Engineer: A loop phenylalanine stands out at this site on the target, a DUF6294 domain-containing protein from Nocardia. The binder is a nanobody, numbered sequentially along its chain.

Target: MAVSLLRILSRSAAAAALLASAVAGAGAVAHADVPDKVFTWNHDIHSGDCTMFAGATWHVRYDGVAWFDGVVTSGDDNDAWLMHAQLIGANGKYLGNLIAQQPGVDDIGRFVKNLPDSSRREPWHADATYFLGDRGASGVSVVFEQLEGINLQSHC

Starting nanobody: EVQLLESGGGLVQPGGSLRLSCAASGRTFSRLPMAWFRQAPGKERELVSEITFNDLTGYADSVKGRFTISRDNSKNTLYLQMNSLKPEDTAVYYCNALEVRRGERTRYWGQGTLVTVSS

Predicted complex (target, then binder):
């Protein structure tokens, strides 16, 4: 029962203007105008008989917050989608993983969506953080500053 | 609501050590991602160290090997052990907690504690 990891890169679609009203926390107030970086997969993603439908999206905020929205289904009842999301810079530079906020998960980079009913398309929302690391030249995290893509490692 | 209270700041000579504490109180539902930030006079606030809900840690390059973040979940207390202190470490140090869930993405800040490294 080997399930292939799907490695699907999405590059930033052009973060300008979306959510121009950045809600800055006190820690990064000087950069309240920094737009989110939004990464969308404009095609279905398949793992065997399972589908993550087009429009799956990661939103990444400059202050260490990120979130996922997508719609998924499975080919069999009582299955689950699993996902890791790697932050990728220029030339494929690995910048770190998005970190799931679910209690009790031993692999903090793993996002899980249980799918009890294969006849249903299930919305999947996941909250995440990432390590900020050092401040970059623009004043925000070097991780955020260098972020150009997300490598989505997903399977069902 | 999370309330954060820092302590342990003070004056120390170069090469010395200090341990900062941050007591979390109020409603704490689970282990939150937490961090230490600092702000030196005339500079922007910067990350020093960060800890995940399951205790993985990260550090700014300038403090790696000298500072250690840790947490005692039974006491709801975050710590920063600072060794081999340098004048460049002089700053107000802030404890931070991050609540992340749909509809609520809030950083909570303490009032800060001053660390001065001077001969």
């Amino acid at each position: 029962m080997a399930v292939s990891l799907l490695r699907i890169l999405s590059r930033s679609a052009a973060a300008a203007a979306l959510l121009a009203s950045a809600v800055a926390g006190a820690g990064a107030v000087a950069h309240a105008d920094v737009p989110d970086k939004v990464f969308t997969w404009n095609h279905d993603i398949h793992s065997g008989d399972c589908t993550m439908f087009a429009g799956a999206t990661w939103h990444v905020r400059y202050d260490g917050v990120a979130w996922f929205d997508g719609v998924v289904t499975s080919g069999d009842d009582n299955d689950a989608w699993l996902m890791h999301a790697q932050l990728i810079g220029a030339n494929g530079k690995y910048l770190g993983n998005l970190i799931a906020q679910q209690p009790g998960v031993d692999d903090i980079g793993r996002f899980v969506k249980n799918l009890p009913d294969s006849s249903r398309r299930e919305p999947w929302h996941a909250d995440a953080t990432y390590f900020l690391g050092d401040r970059g030249a623009s004043g925000v995290s070097v991780v955020f500053e260098q972020l150009e893509g997300i490598n989505l490692q997903s399977h069902c | 609501e999370v309330q954060l209270l820092e302590s342990g700041g003070g004056l120390v000579q170069p090469g010395g050590s200090l341990r900062l504490s941050c007591a979390a109180s109020g409603r704490t539902f689970s282990r939150l991602p937490m961090a230490w930030f600092r702000q030196a006079p005339g500079k922007e606030r910067e990350l020093v160290s960060e800890i995940t809900f399951n205790d993985l840690t990260g550090y700014a390059d300038s403090v790696k090997g000298r500072f250690t973040i840790s947490r005692d979940n039974s006491k709801n207390t975050l710590y920063l052990q600072m060794n081999s202190l340098k004048p460049e470490d002089t700053a107000v140090y802030y404890c931070n907690a991050l609540e992340v869930r749909r509809g609520e993405r809030t950083r909570y800040w303490g009032q800060g504690t001053l660390v001065t490294v001077s001969s």

Analyst: That is target F131, which meets the binder's CDR2, while CDR3 lies across the strands bearing target V65 and D127. All structures and binding effects here are computed, with nothing measured.

Engineer: Take E50H and N54G in CDR2, with R102T in CDR3. E50 hydrogen-bonds to the backbone of target L132 and G133, N54 touches target I108, and R102 forms a salt bridge with target D69.

Analyst: Predicted binding is greatly reduced, and the model cannot place the nanobody reliably. Histidine may be unable to replace glutamate's backbone bonds, though any of the changes could be responsible.

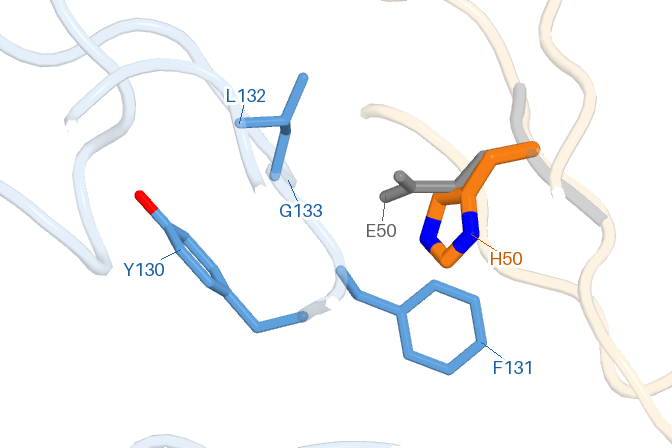
E50H overlaid on the earlier pose near target F131, L132 and G133, with the old side chain gray, the new orange and the target blue. Here and below, any dashes link polar atoms that lie close in one sampled model; the text follows the consensus of the predictions, so the two can differ.

Engineer: What about L32F in CDR1, with T52F and G58F in CDR2? L32 has no stable contact, T52 rests against target F131, and G58 grazes it.

Analyst: This is a much poorer predicted binder, with no dependable pose. Two added rings may crowd target F131.

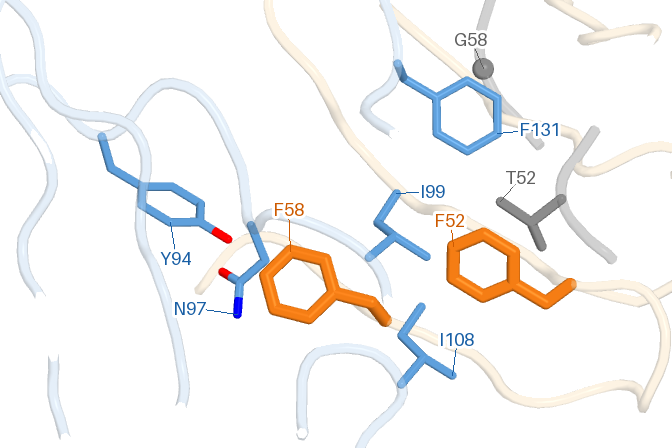
T52F and G58F with target I99, I108 and F131.

Engineer: And E50Y with R101H and R105Y in CDR3? E50 holds the target's loop backbone, R101 brushes target D127, and R105 pairs with D127 while lying against target V65 and W67.

Analyst: The variant is far less likely to bind, by the model, and its placement is uncertain. Losing E50 is again a plausible cause, but unproven.

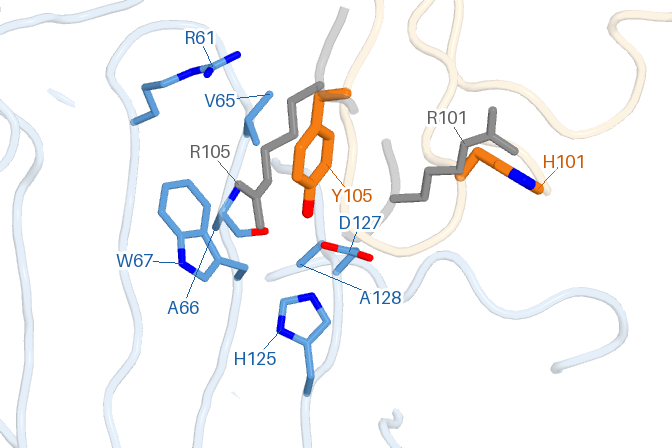
R105Y and R101H overlaid on the earlier pose near target V65, W67 and D127.

Engineer: Consider L56K, V100H and R102L. L56 in CDR2 contacts target I108, V100 in CDR3 sits on target D127 and T129, and R102 reaches target D69 and H125.

Analyst: They are predicted to impair binding severely, leaving no trustworthy pose. Lysine and histidine may be too polar for spots that held aliphatic side chains.

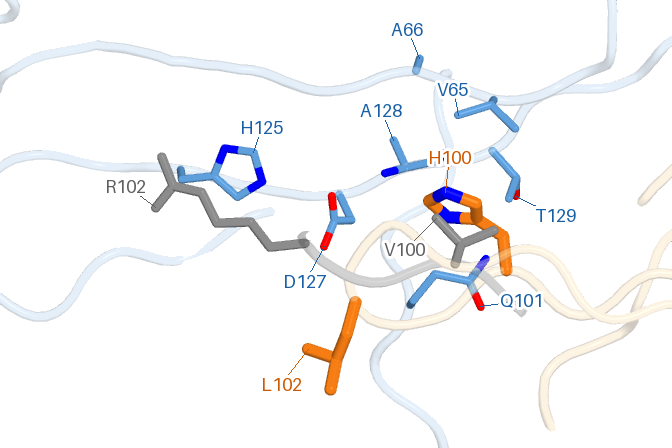
V100H and R102L with target H125, D127 and T129.

Engineer: How about F53L and T57V in CDR2, plus V100G? F53 lies against target Q102 and I108, T57 skims target F131, and V100 covers target D127 and T129.

Analyst: Predicted binding falls sharply, and no clear pose emerges. Shrinking both F53 and V100 probably removes useful packing.

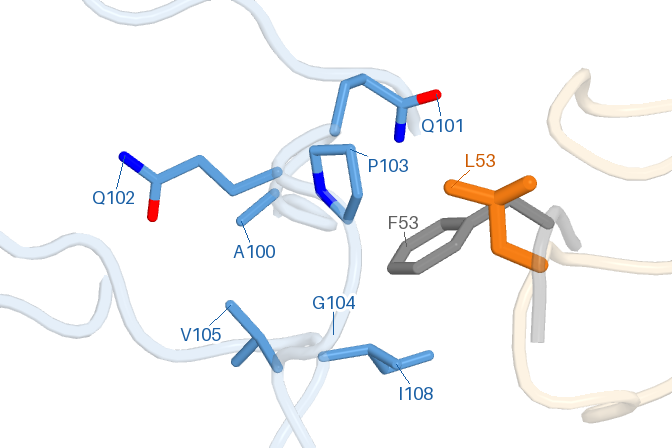
F53L overlaid on the earlier pose near target Q102, P103 and I108.

Engineer: Now P33G in CDR1, with T52L and G58D. P33 lightly touches target Q101 and T129, while T52 and G58 flank target F131.

Analyst: Another much poorer predicted binder without a reliable placement. Larger residues may not fit beside target F131, and glycine could loosen CDR1. The starting sequence remains the working design.

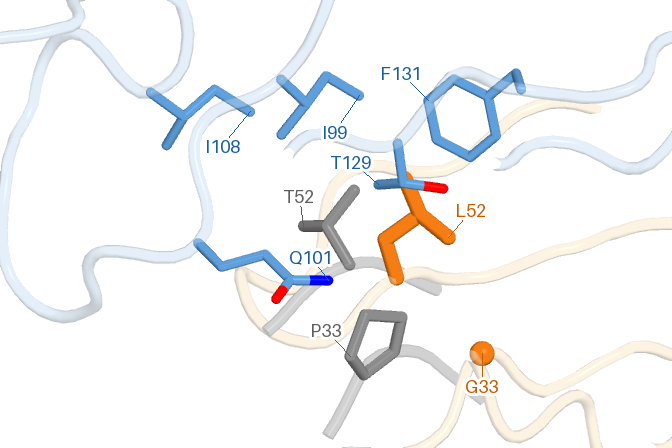
T52L and P33G with target Q101, T129 and F131.

Engineer: What of F53W, T57A and R105G? F53 meets target Q102 and I108, and T57 grazes target F131. R105 has its salt bridge to target D127 and a backbone bond to target R61.

Analyst: Predicted binding is greatly improved, and this becomes the working design. W53 spreads along the target loop from Q102 to V105, keeps I108 and hydrogen-bonds to the A100 backbone. G105 retains its backbone bond, binder G103 gains one to target D127, and binder L56 reaches target F131. Tryptophan's broad ring and NH plausibly help, though the changes share the credit. The gain comes despite both R102 and R105 losing their salt bridges.

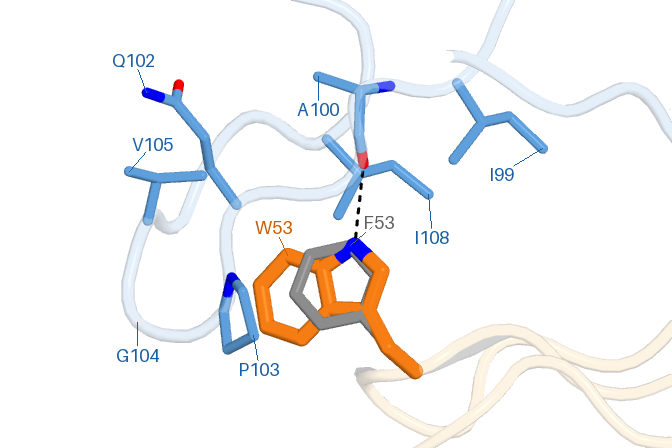
F53W with target A100, Q102, P103, V105 and I108.

Engineer: From there, take R31E and P33K in CDR1, with V100I. R31 has no lasting contact, P33 brushes target Q101 and T129, and V100 touches target V65 and D127.

Analyst: Predicted binding is essentially unchanged, so none is kept. E31 meets target P103, K33 hydrogen-bonds to target T129 and the Y130 backbone, and I100 adds contact with T129. W53 trades some loop contacts for others, so gains and losses may cancel.

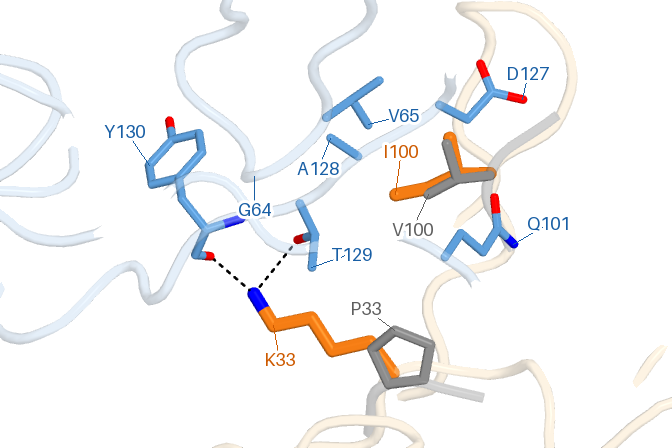
V100I and P33K with target V65, D127, T129 and Y130.

Engineer: And P33R, R102T and G103Q? P33 skims target T129, R102 leans on target H125, and both R102 and G103 bond to target D127 through their backbones.

Analyst: That variant is far less likely to bind, by the model. R33 contacts target T129, T102 keeps the arginine's contacts, and Q103 exchanges its backbone bond for contact with target W67. These modest shifts don't explain so large a drop.

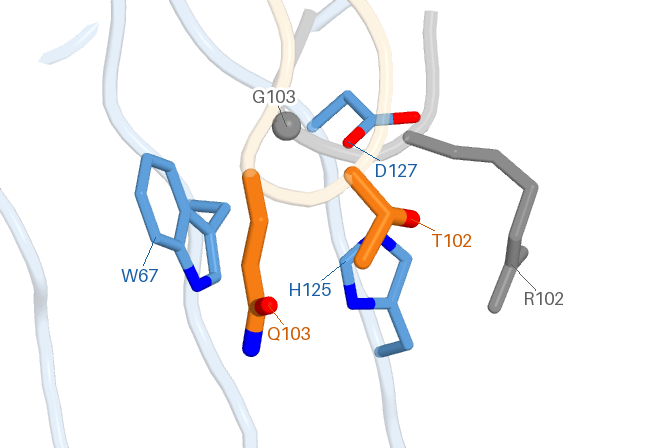
G103Q and R102T with target W67, H125 and D127.

Engineer: Suppose we take N54S, R102H and G103A. N54 touches target I108, while R102 and G103 make those same bonds to target D127.

Analyst: Predicted binding holds about level, and the working design stays. S54 only grazes target I108, H102 adds a hydrogen bond to target H125, and A103 swaps its backbone bond for contact with target W67. Neither arginine at 102 nor glycine's bond at 103 seems essential.

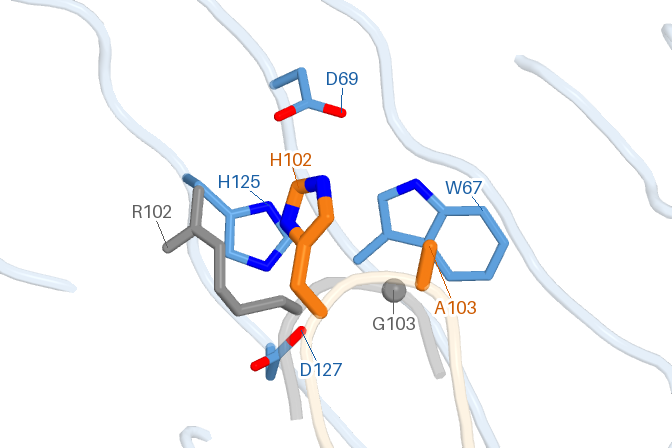
G103A and R102H with target W67, H125 and D127.

Engineer: What happens with W53T, plus L98Q and R102S in CDR3? W53 covers the target loop around P103, L98 rests on target V65, and R102 meets target H125 and D127.

Analyst: The changes are predicted to impair binding heavily. The nanobody adopts a different pose, with T53 and S102 making no stable contact and Q98 bonding to the backbone of target Y130 and L132. Removing the large ring and a nonpolar contact may unseat the original arrangement.

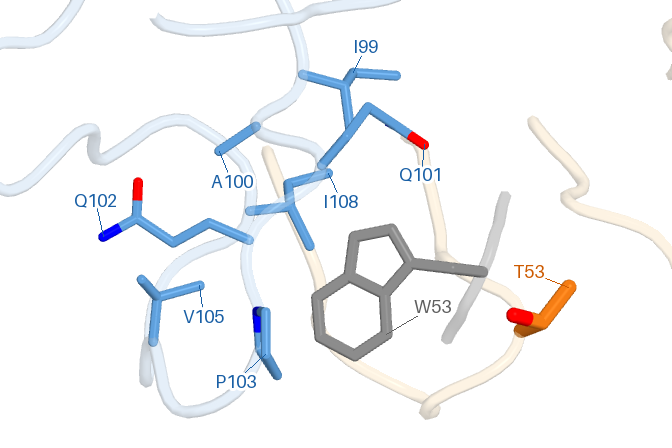
W53T with target A100, Q102, P103 and I108.

Engineer: Then N54W, G58L and G105Y? N54 contacts target I108, G58 sits beside target F131, and the G105 backbone bonds to target R61.

Analyst: Predicted binding is much reduced, with no pose the model trusts. Every change adds bulk, so crowding is a reasonable guess.

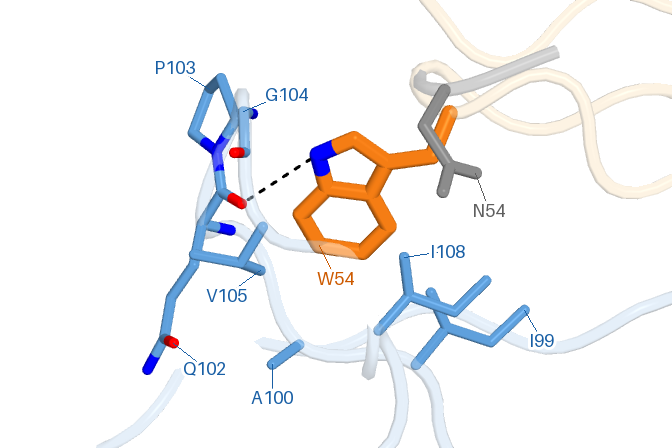
N54W with target I99, Q102 and I108.

Engineer: Consider P33K and T52V, with R107H in CDR3. P33 brushes target Q101 and T129, T52 touches target I99, I108 and F131, and R107 bonds to the backbone of target D63.

Analyst: This is a better predicted binder and the new working design. K33 lies along target T129 and bonds to the Y130 backbone. V52, similar in size to threonine but nonpolar, stays on target F131. H107 keeps the backbone bond and also engages the side chain of target D63. P33K appeared earlier in a neutral variant, so its companions may matter.

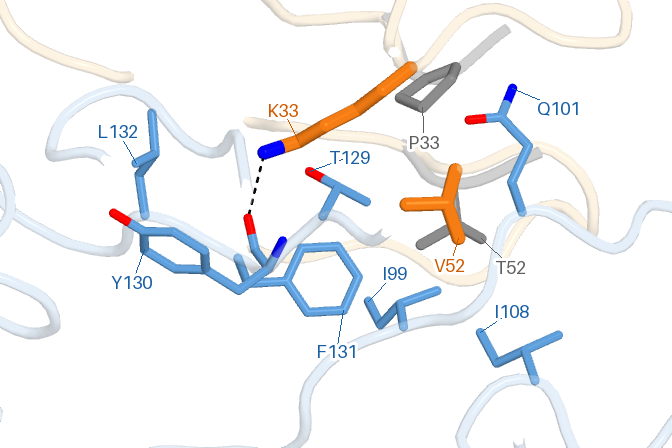
T52V and P33K with target T129, Y130 and F131.

Engineer: How do A57P, G103L and E104D fare? A57 grazes target F131. In CDR3, G103 bonds to target D127 and E104 skims target V65.

Analyst: They leave predicted binding about where it was and are not carried forward. L103 meets target W67 and H125, and D104 forms a salt bridge with target R61. Perhaps offsetting that, both 102 and 103 lose their backbone bonds to target D127, and framework E44 loses its salt bridge to target R135.

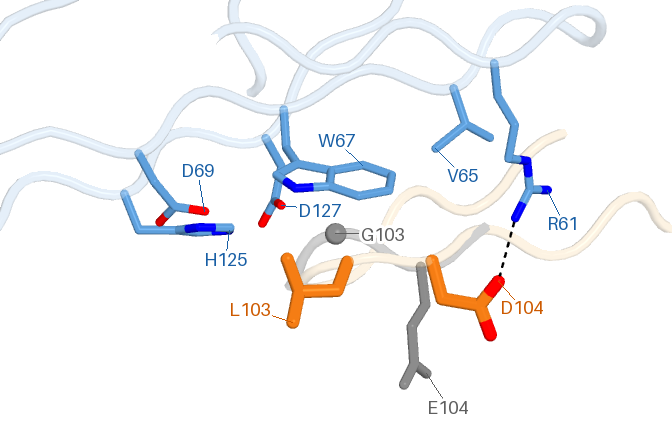
G103L and E104D with target R61, W67, H125 and D127.

Engineer: And R31K, N54E and L98I? The R31 backbone now bonds to target Q101, N54 touches target I108, and L98 sits on target G64 and V65.

Analyst: The result is a poorer predicted binder. K31 contacts target P103 instead, E54 has no steady partner, and I98 only brushes the strand. W53 also loses its bond to target A100. Isoleucine's earlier branching may fit less snugly, and glutamate may suit the nonpolar target I108 poorly.

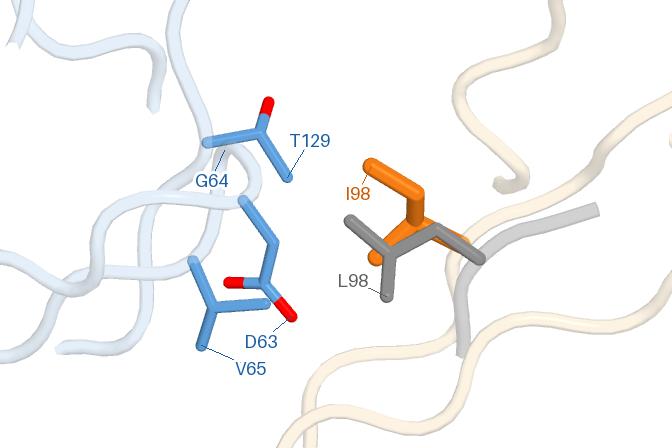
L98I with target D63, G64, V65 and T129.

Engineer: What about D55G in CDR2, with E99F and H107F in CDR3? D55 and E99 have no stable contacts, and H107 hydrogen-bonds to target D63.

Analyst: Predicted binding is improved, making this the working design. F99 lies against target Q101, binder V100 gains a backbone bond to that residue, and F107 covers target D63 and V65. G55 still makes no steady contact. The added packing may outweigh the lost bonds at 105 and 107, and shedding two acids could help near an aspartate-rich surface.

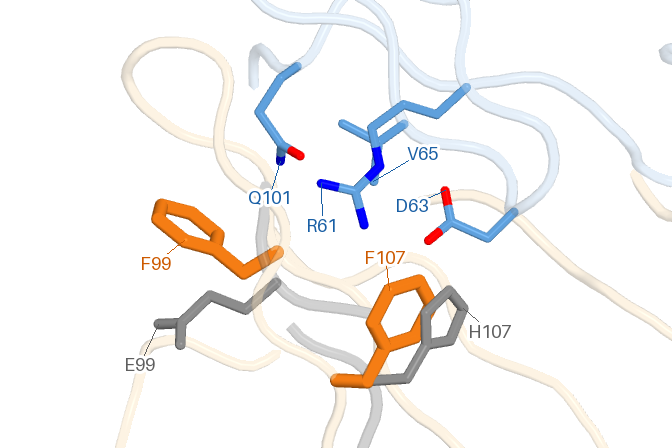
H107F and E99F with target D63, V65 and Q101.

Engineer: Which design is best overall?

Analyst: That one, a far better predicted binder than the start, with a confidently modelled interface. It carries P33K, T52V, F53W, D55G, T57A, E99F, R105G and R107F.

Final nanobody: EVQLLESGGGLVQPGGSLRLSCAASGRTFSRLKMAWFRQAPGKERELVSEIVWNGLAGYADSVKGRFTISRDNSKNTLYLQMNSLKPEDTAVYYCNALFVRRGEGTFYWGQGTLVTVSS

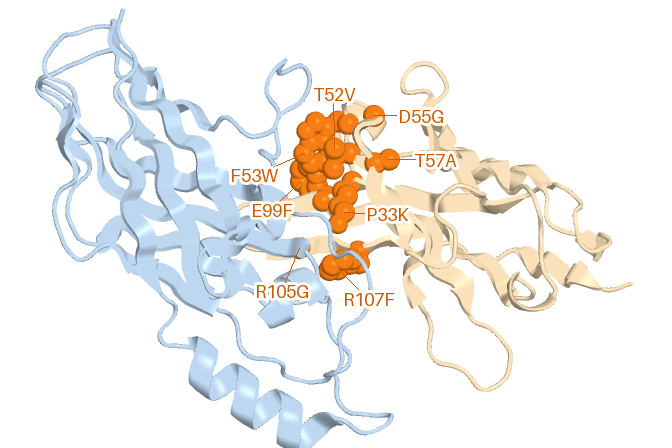
The final complex, with the target pale blue, the binder pale orange and side chains that differ from the start as orange spheres.

Engineer: So what does this target want from a binder?

Analyst: The changes came in groups, so single positions are inferences. Around target F131 and its neighbors, the predictions favor glutamate at binder 50 for backbone bonds, compact valine at 52, leucine at 56 and glycine at 58. They favor tryptophan at 53 against target I99 to Q102, and lysine at 33 reaching the target Y130 backbone.

Near target V65 and Q101, they favor nonpolar CDR3 side chains: leucine at 98, valine or isoleucine at 100, and phenylalanine at 99 and 107. Glycine serves at 105, and backbone bonds to target D127 appear sufficient without CDR3 salt bridges. The predictions argue against replacing binder E50, shrinking the ring at 53, or adding bulk at 52 and 58.